# Side-chain swaps in a minibinder against a bacterial HPt domain

A leucine on a helix of the target, a bacterial HPt domain-containing protein, lies at the center of this site, with isoleucines around it and a glycine-rich loop nearby. An 84-residue minibinder is modelled with two helices across this patch. Every structure and outcome here comes from computation, not measurement.

Target sequence: MNELKYDIKKIVEFLGGGIDETIIASLIGIFVSSVNDEFPAFAEAVAADDRSAIHKIGHKLKGSSANLGFEYFRKLCEDLEQHARNDLDFDYKAAFEQLGTEKQSIEEWFDSVKADYGL

Starting binder, the first working design: MSRDRDRDRALRRAKRRYIRDPLIDLQGFRRNNRGDRGDRMSAQYKELMQLVIDFMAELDDFDDPEELEESLEAILERFAEALR

Predicted complex (target, then binder):
């Protein structure tokens, strides 16, 4: 699951080029901050089995992650979103724990490369 | 089949512009405002980058390329105003 998982150059290529890697790195930093801001409410929603809130937050994070190449993060958000949207029994806690692990993986990777872009 | 392919191509082009064009404008803004690197510039830059993240979150809600292009025009107007 981790080969070629996170690569700023591929994100630039995906968006059609013409964008400095530094701009993309800054965007990733804002994405990480946005996820951190949403995560307490997401955790509360999961703990409370609040299907409406799980759906809403999952949808938002799915959308913002889709264009940065964080596909596993996006897939986990989609799973949470779609099951909650359809009011289905699902192991929301297990999926959210996996989302938290993937969040940490993205943060650790970004921490390892952000100095290259002055961040 | 041909109409579906044309629509899909138009949608992909619109989505690319929806993300790419604000980032290109922001890139140019950063290059041209070297002397305004104080706290106000940093806050404005963060706000504009957050707008791009919010735009990405909205992209899944669009399935009509014409509607997306109209939304982009409004967003680019907001960017132009913020960059003045």
């Amino acid at each position: 699951m981790n080969e070629l998982k996170y690569d700023i150059k591929k994100i630039v290529e995906f968006l059609g080029g013409g964008i400095d890697e530094t701009i993309i790195a800054s965007l990733i930093g804002i994405f990480v901050s946005s996820v951190n801001d949403e995560f307490p409410a997401f955790a509360e929603a999961v703990a409370a089995d609040d299907r409406s809130a799980i759906h809403k937050i999952g949808h938002k994070l799915k959308g913002s992650s889709a264009n940065l190449g964080f596909e596993y993060f996006r897939k986990l958000c989609e799973d949470l979103e779609q099951h909650a949207r359809n009011d289905l029994d699902f192991d929301y806690k297990a999926a959210f724990e996996q989302l938290g692990t993937e969040k940490q993986s993205i943060e650790e990777w970004f921490d390892s490369v952000k100095a290259d872009y002055g961040l | 089949m041909s109409r579906d392919r044309d629509r899909d191509r138009a949608l992909r082009r619109a989505k690319r512009r929806y993300i790419r064009d604000p980032l290109i404008d922001l890139q140019g803004f950063r290059r041209n405002n070297r002397g305004d690197r104080g706290d106000r510039m940093s806050a404005q830059y963060k706000e504009l980058m957050q707008l791009v993240i919010d735009f990405m979150a909205e992209l899944d809600d669009f399935d009509d390329p014409e509607e997306l292009e109209e939304s982009l025009e409004a967003i680019l107007e907001r960017f132009a105003e913020a960059l003045r």

## Candidate 1: K15R/N32R

Binder K15 and N32 sit on helix 1, and neither has a lasting contact with the target. In silico, K15R/N32R should lower affinity sharply. The variant cannot be placed reliably on the target, a loss the contacts do not explain.

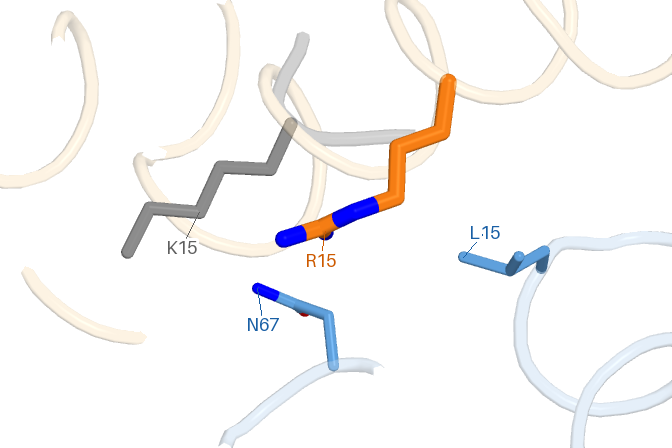
K15R overlaid on the earlier pose near target L15 and N67, with the old side chain gray, the new one orange and target residues blue. Here and below, any dashes link polar atoms that lie close in one sampled model; the text follows the consensus of the predictions, so the two can differ.

## Candidate 2: K46R/M49L/F55L

On binder helix 2, K46 touches target I30, M49 lies against target I23, S26, L27 and I30, and F55 has no steady partner. Built from the working design, this variant is predicted to be much the stronger binder, and all three swaps carry forward.

Binder L49 keeps target S26, L27 and I30, while R46 only grazes I30. Binder L26 takes over target I23 from L23, and binder R16 and R20 lose their packing. Leucine, less flexible than methionine, may suit the nonpolar patch, though no swap is tested alone.

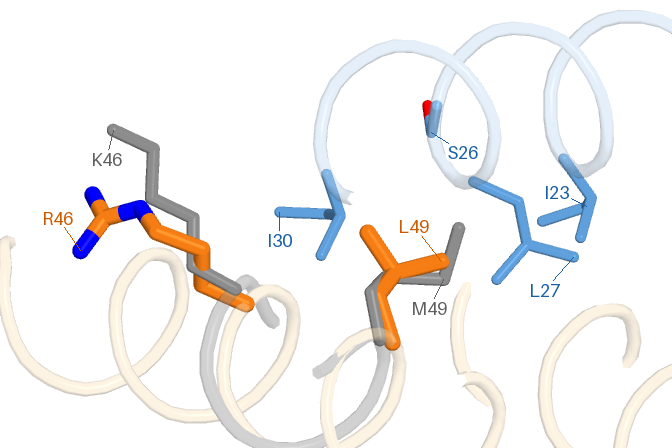
M49L and K46R beside target I23, S26, L27 and I30.

## Candidate 3: Q50D/A57H

On binder helix 2, Q50 brushes target I30, and A57 brushes target K60, G63 and S64. Compared with the working design, Q50D/A57H is predicted to reduce affinity greatly. No dependable pose emerges. Aspartate may be costly beside an isoleucine, or histidine too bulky for alanine's space.

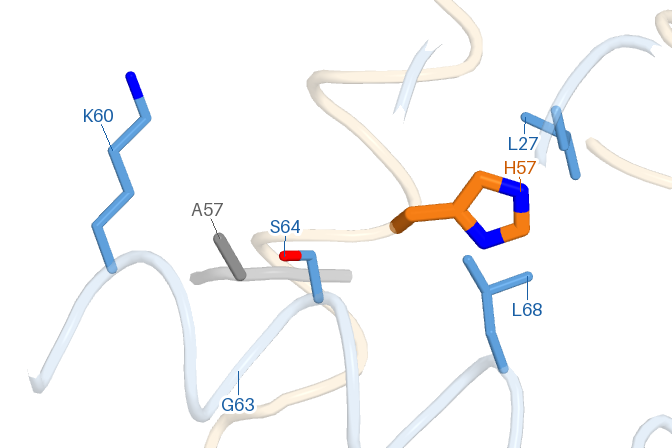
A57H overlaid on the earlier pose near target K60, G63 and S64.

## Candidate 4: R20D/Q50N/M56G

Binder R20 hydrogen-bonds to the backbone of target G17, Q50 grazes target I30, and M56 rests among target L15, L27, N67 and L68. Introduced together, these swaps give a computed affinity that is badly compromised, and the binder's placement becomes uncertain. Aspartate cannot replace arginine as a hydrogen-bond donor, and glycine may loosen helix 2.

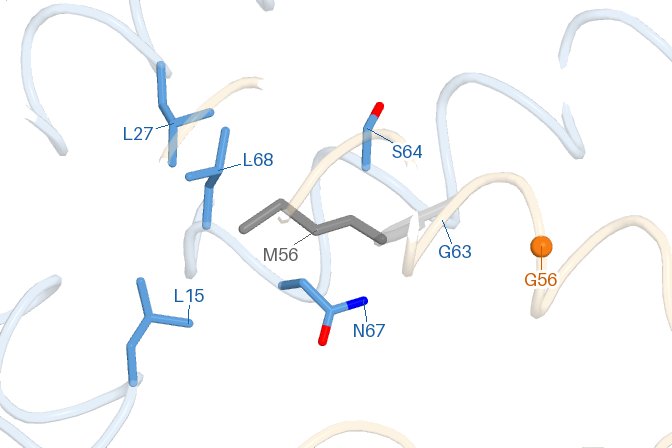
M56G overlaid on the earlier pose near target L15, L27, N67 and L68.

## Candidate 5: L23Y/L26V/Q27H

On binder helix 1, L23 touches target I19, L26 touches target I23, and Q27 hydrogen-bonds to the backbone of target G18 and D20. The modelled interface after these swaps is plausibly far less stable, with no settled pose. Histidine may miss glutamine's backbone bonds, and tyrosine may crowd the loop.

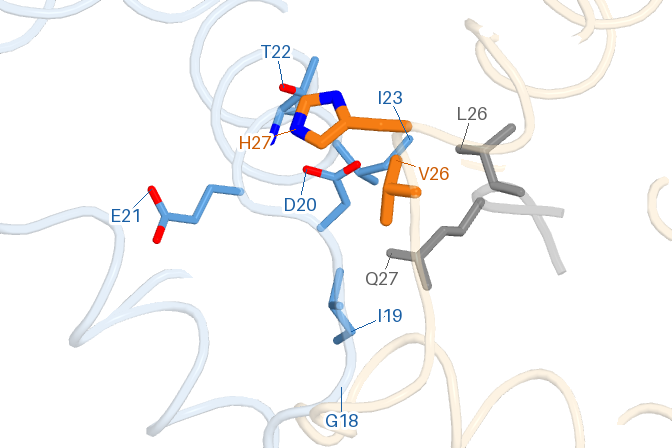
Q27H and L26V overlaid on the earlier pose near target G18, I19, D20 and I23.

## Candidate 6: Y45N/I53V/D60E

Binder Y45 meets target I23 and S26, I53 nests against target L27, I30 and F31, and loop residue D60 forms a salt bridge with target K62. Carrying these swaps, the binder is expected to bind far more weakly than the working design. Its position is unresolved. The smaller side chains at 45 and 53 probably cover less of the target helix.

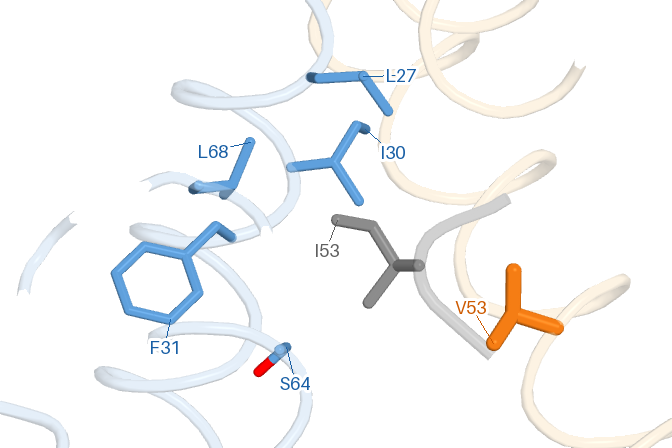
I53V overlaid on the earlier pose near target L27, I30 and F31.

## Candidate 7: Y45E/I53K

Binder Y45 hydrogen-bonds to target S26, and I53 covers target L27, I30 and F31. In silico, Y45E/I53K should lower affinity.

Binder E45 holds no steady contact, and K53 leaves target L27 and F31 to lie along I30 and S34. Binder V52 also loses target L27, and D60 loses its salt bridge. Charged side chains seem poorly matched to this largely nonpolar face.

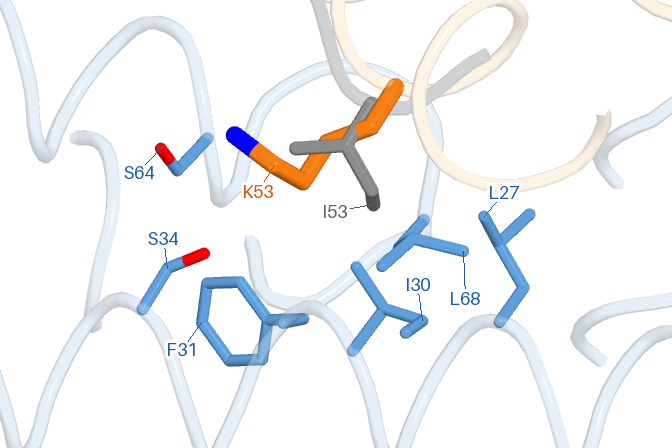
I53K beside target L27, I30, F31 and S34.

## Candidate 8: L23E/L26I/V52F

Binder L23, L26 and V52 touch target I19, I23 and L27, respectively. Built from the working design, the variant is predicted to be by far the weaker binder, and it yields no trustworthy complex. Glutamate may bring charge against target I19, or phenylalanine may overfill the space beside target L27.

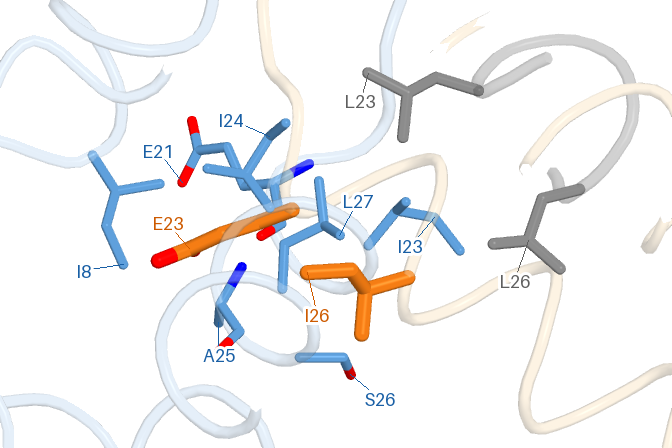
L23E and L26I overlaid on the earlier pose near target I23, I24 and L27.

## Candidate 9: L23H/Q50M

Binder L23 leans on target I19, while Q50 just reaches target I30. Compared with the working design, L23H/Q50M is predicted to reduce affinity steeply. There is no reliable pose to inspect, but polar histidine may be a poor substitute for leucine against an isoleucine.

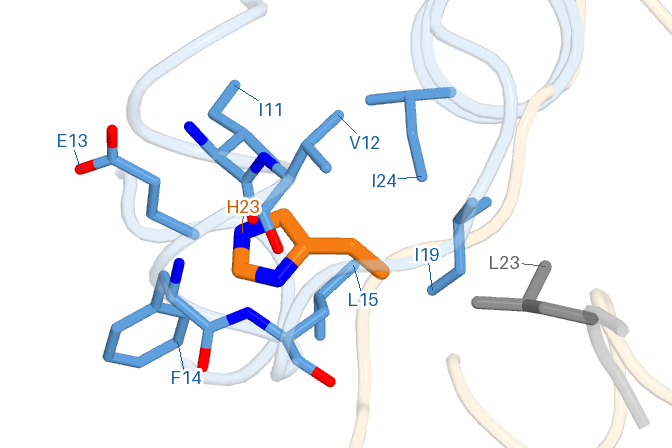
L23H overlaid on the earlier pose near target L15, I19 and I24.

## Candidate 10: I19T/L23I

The binder's I19 touches target N67, and its L23 touches the target's I19. Introduced into the binder, I19T/L23I gives a predicted affinity that is severely compromised, with no clear docking position. Threonine offers less nonpolar surface, and isoleucine branches closer to the backbone than leucine, so either may spoil the fit.

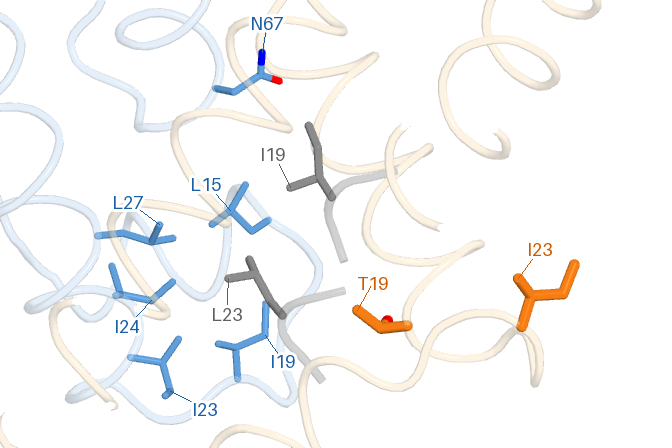
L23I and I19T overlaid on the earlier pose near target L15, I19 and N67.

## Candidate 11: M56Q/D60H

Binder M56 contacts target L15, L27, N67 and L68, while D60 pairs with target K62 and touches target G63. The computed interface after M56Q/D60H is plausibly much less stable, and its geometry is uncertain. A polar amide may sit badly among leucines, or histidine may crowd the target helix.

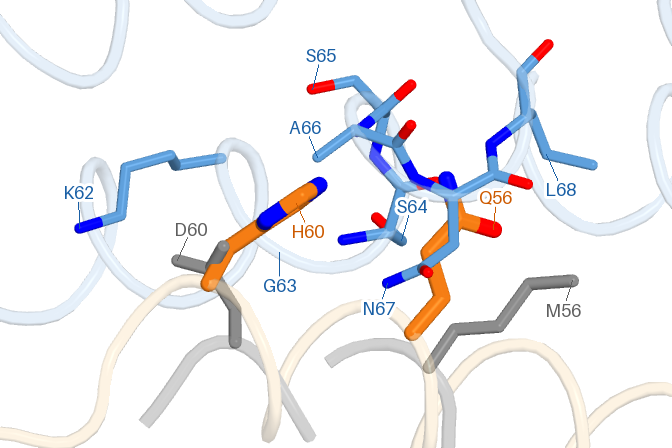
M56Q and D60H overlaid on the earlier pose near target K62, G63, N67 and L68.

## Candidate 12: D21G/Y45F/M56A

Binder D21 has no regular target contact, Y45 hydrogen-bonds to target S26, and M56 reaches target L15, L27, N67 and L68. Carrying these swaps, the design is predicted to be a far weaker binder than the working design. It finds no convincing pose. Glycine may destabilize helix 1, phenylalanine lacks tyrosine's hydroxyl, and alanine gives up packing, but their effects cannot be separated here.

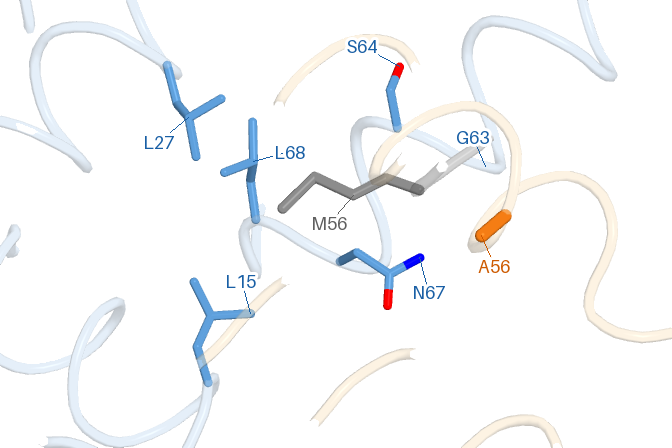
M56A overlaid on the earlier pose near target L15, L27, N67 and L68.

## Candidate 13: Y45M/R46K

Binder Y45 lies on target I23 and S26, and R46 skims target I30. In silico, Y45M/R46K should lower affinity drastically, and the complex is left poorly defined. The starting binder docks with lysine at 46, so the lost tyrosine is the likelier cause.

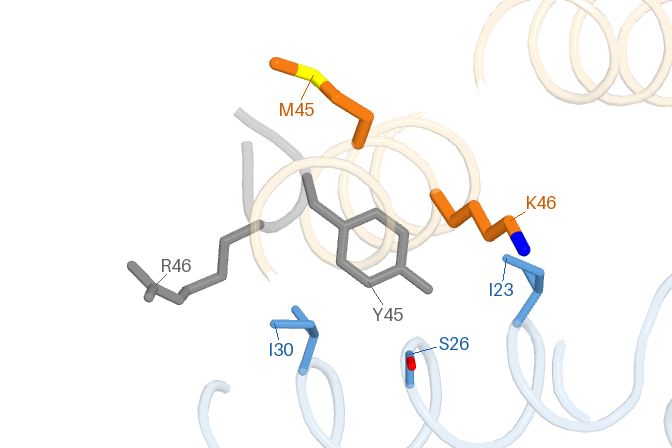
Y45M and R46K overlaid on the earlier pose near target I23, S26 and I30.

## Candidate 14: R13A/D60G

Binder R13, on helix 1, has no lasting target contact, while D60 forms the salt bridge with target K62. Built from the working design, this variant is predicted to be the stronger binder, and both swaps carry forward.

Binder G60 lightly touches target G63 and N67. Binder R20 gains a hydrogen bond to the backbone of target L15, Q27 gains target I23, and M56 gains target S64, while binder L26 and Y45 ease off target I23. A more flexible loop may let the helices settle differently, although R13A could also contribute.

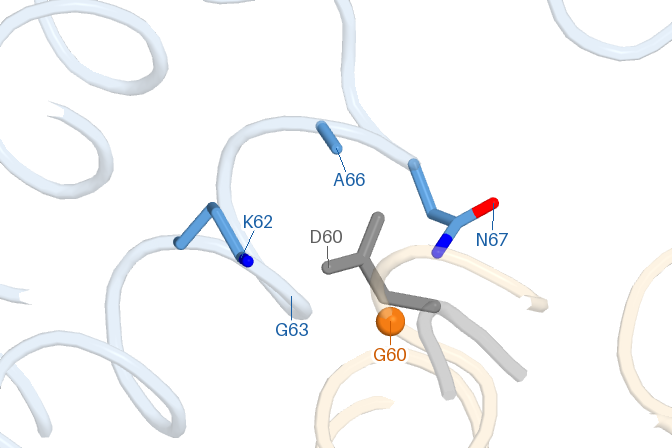
D60G beside target K62, G63, A66 and N67.

## Candidate 15: I24L/M56A

Binder I24 grazes target I19, and M56 lies against target L27, S64, N67 and L68. Compared with the new working design, I24L/M56A is predicted to roughly preserve affinity, and it is not carried forward.

Binder A56 retains only target N67, including the hydrogen bond from its own backbone. Binder L24 now presses on target I19, and L23 reaches target L27. These gains may offset the lost methionine packing.

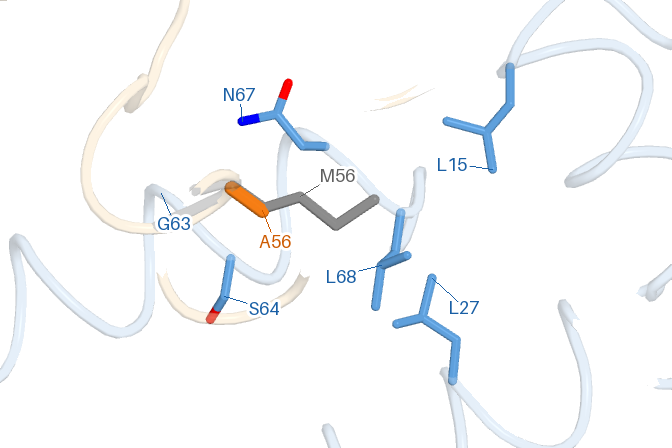
M56A beside target L27, S64, N67 and L68.

## Candidate 16: L26E/R30G

On binder helix 1, L26 brushes target I23, while R30 forms a salt bridge with target D20 and lies along target T22 and I23. Introduced into the binder, L26E/R30G gives a predicted affinity that is heavily compromised, with no credible pose. Glycine removes the salt bridge, and the added glutamate may repel target D20.

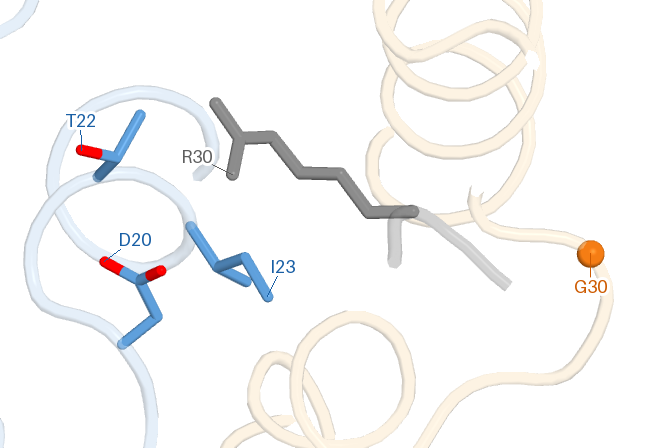
R30G overlaid on the earlier pose near target D20, T22 and I23.

## The final design

Candidate 14 is the best overall. It carries R13A/K46R/M49L/F55L/D60G, has a confidently modelled interface, and is predicted to bind far better than the start.

Final sequence: MSRDRDRDRALRAAKRRYIRDPLIDLQGFRRNNRGDRGDRMSAQYRELLQLVIDLMAELGDFDDPEELEESLEAILERFAEALR

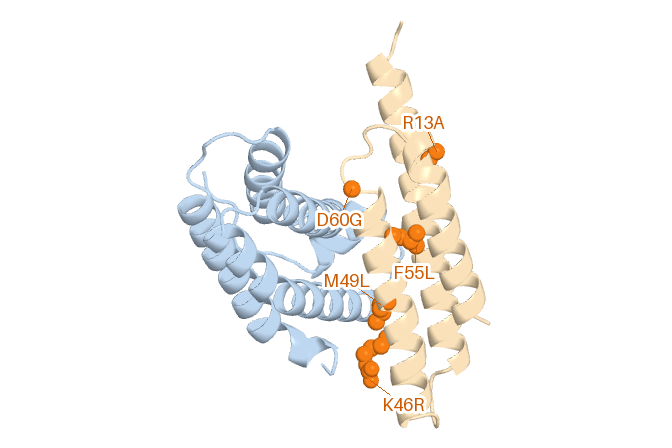
The final complex, with the target pale blue, the binder pale orange and side chains that differ from the start as orange spheres.

## What this target wants from a binder

The predictions favor medium-sized aliphatic side chains over the patch formed by target L27, I30 and F31, supplied by binder L49, V52 and I53, with Y45 alongside at target S26. At the target's glycine-rich loop, they favor binder R20 and Q27 for hydrogen bonds to the backbone, L23 against target I19, and R30 opposite target D20.

Near target N67, binder I19 and M56 provide packing, though alanine at 56 is tolerated alongside I24L in the final background. Binder position 60 accepts glycine, and in the final model neighboring D61 pairs with target K62, albeit close to the like charge of target E78.

The predictions disfavor variants that put charge on the nonpolar patch, add bulk at binder 52 or 57, replace binder L23 or Y45, or remove the side chains that bond to the loop. Every candidate combines swaps, so each single-position preference remains an inference.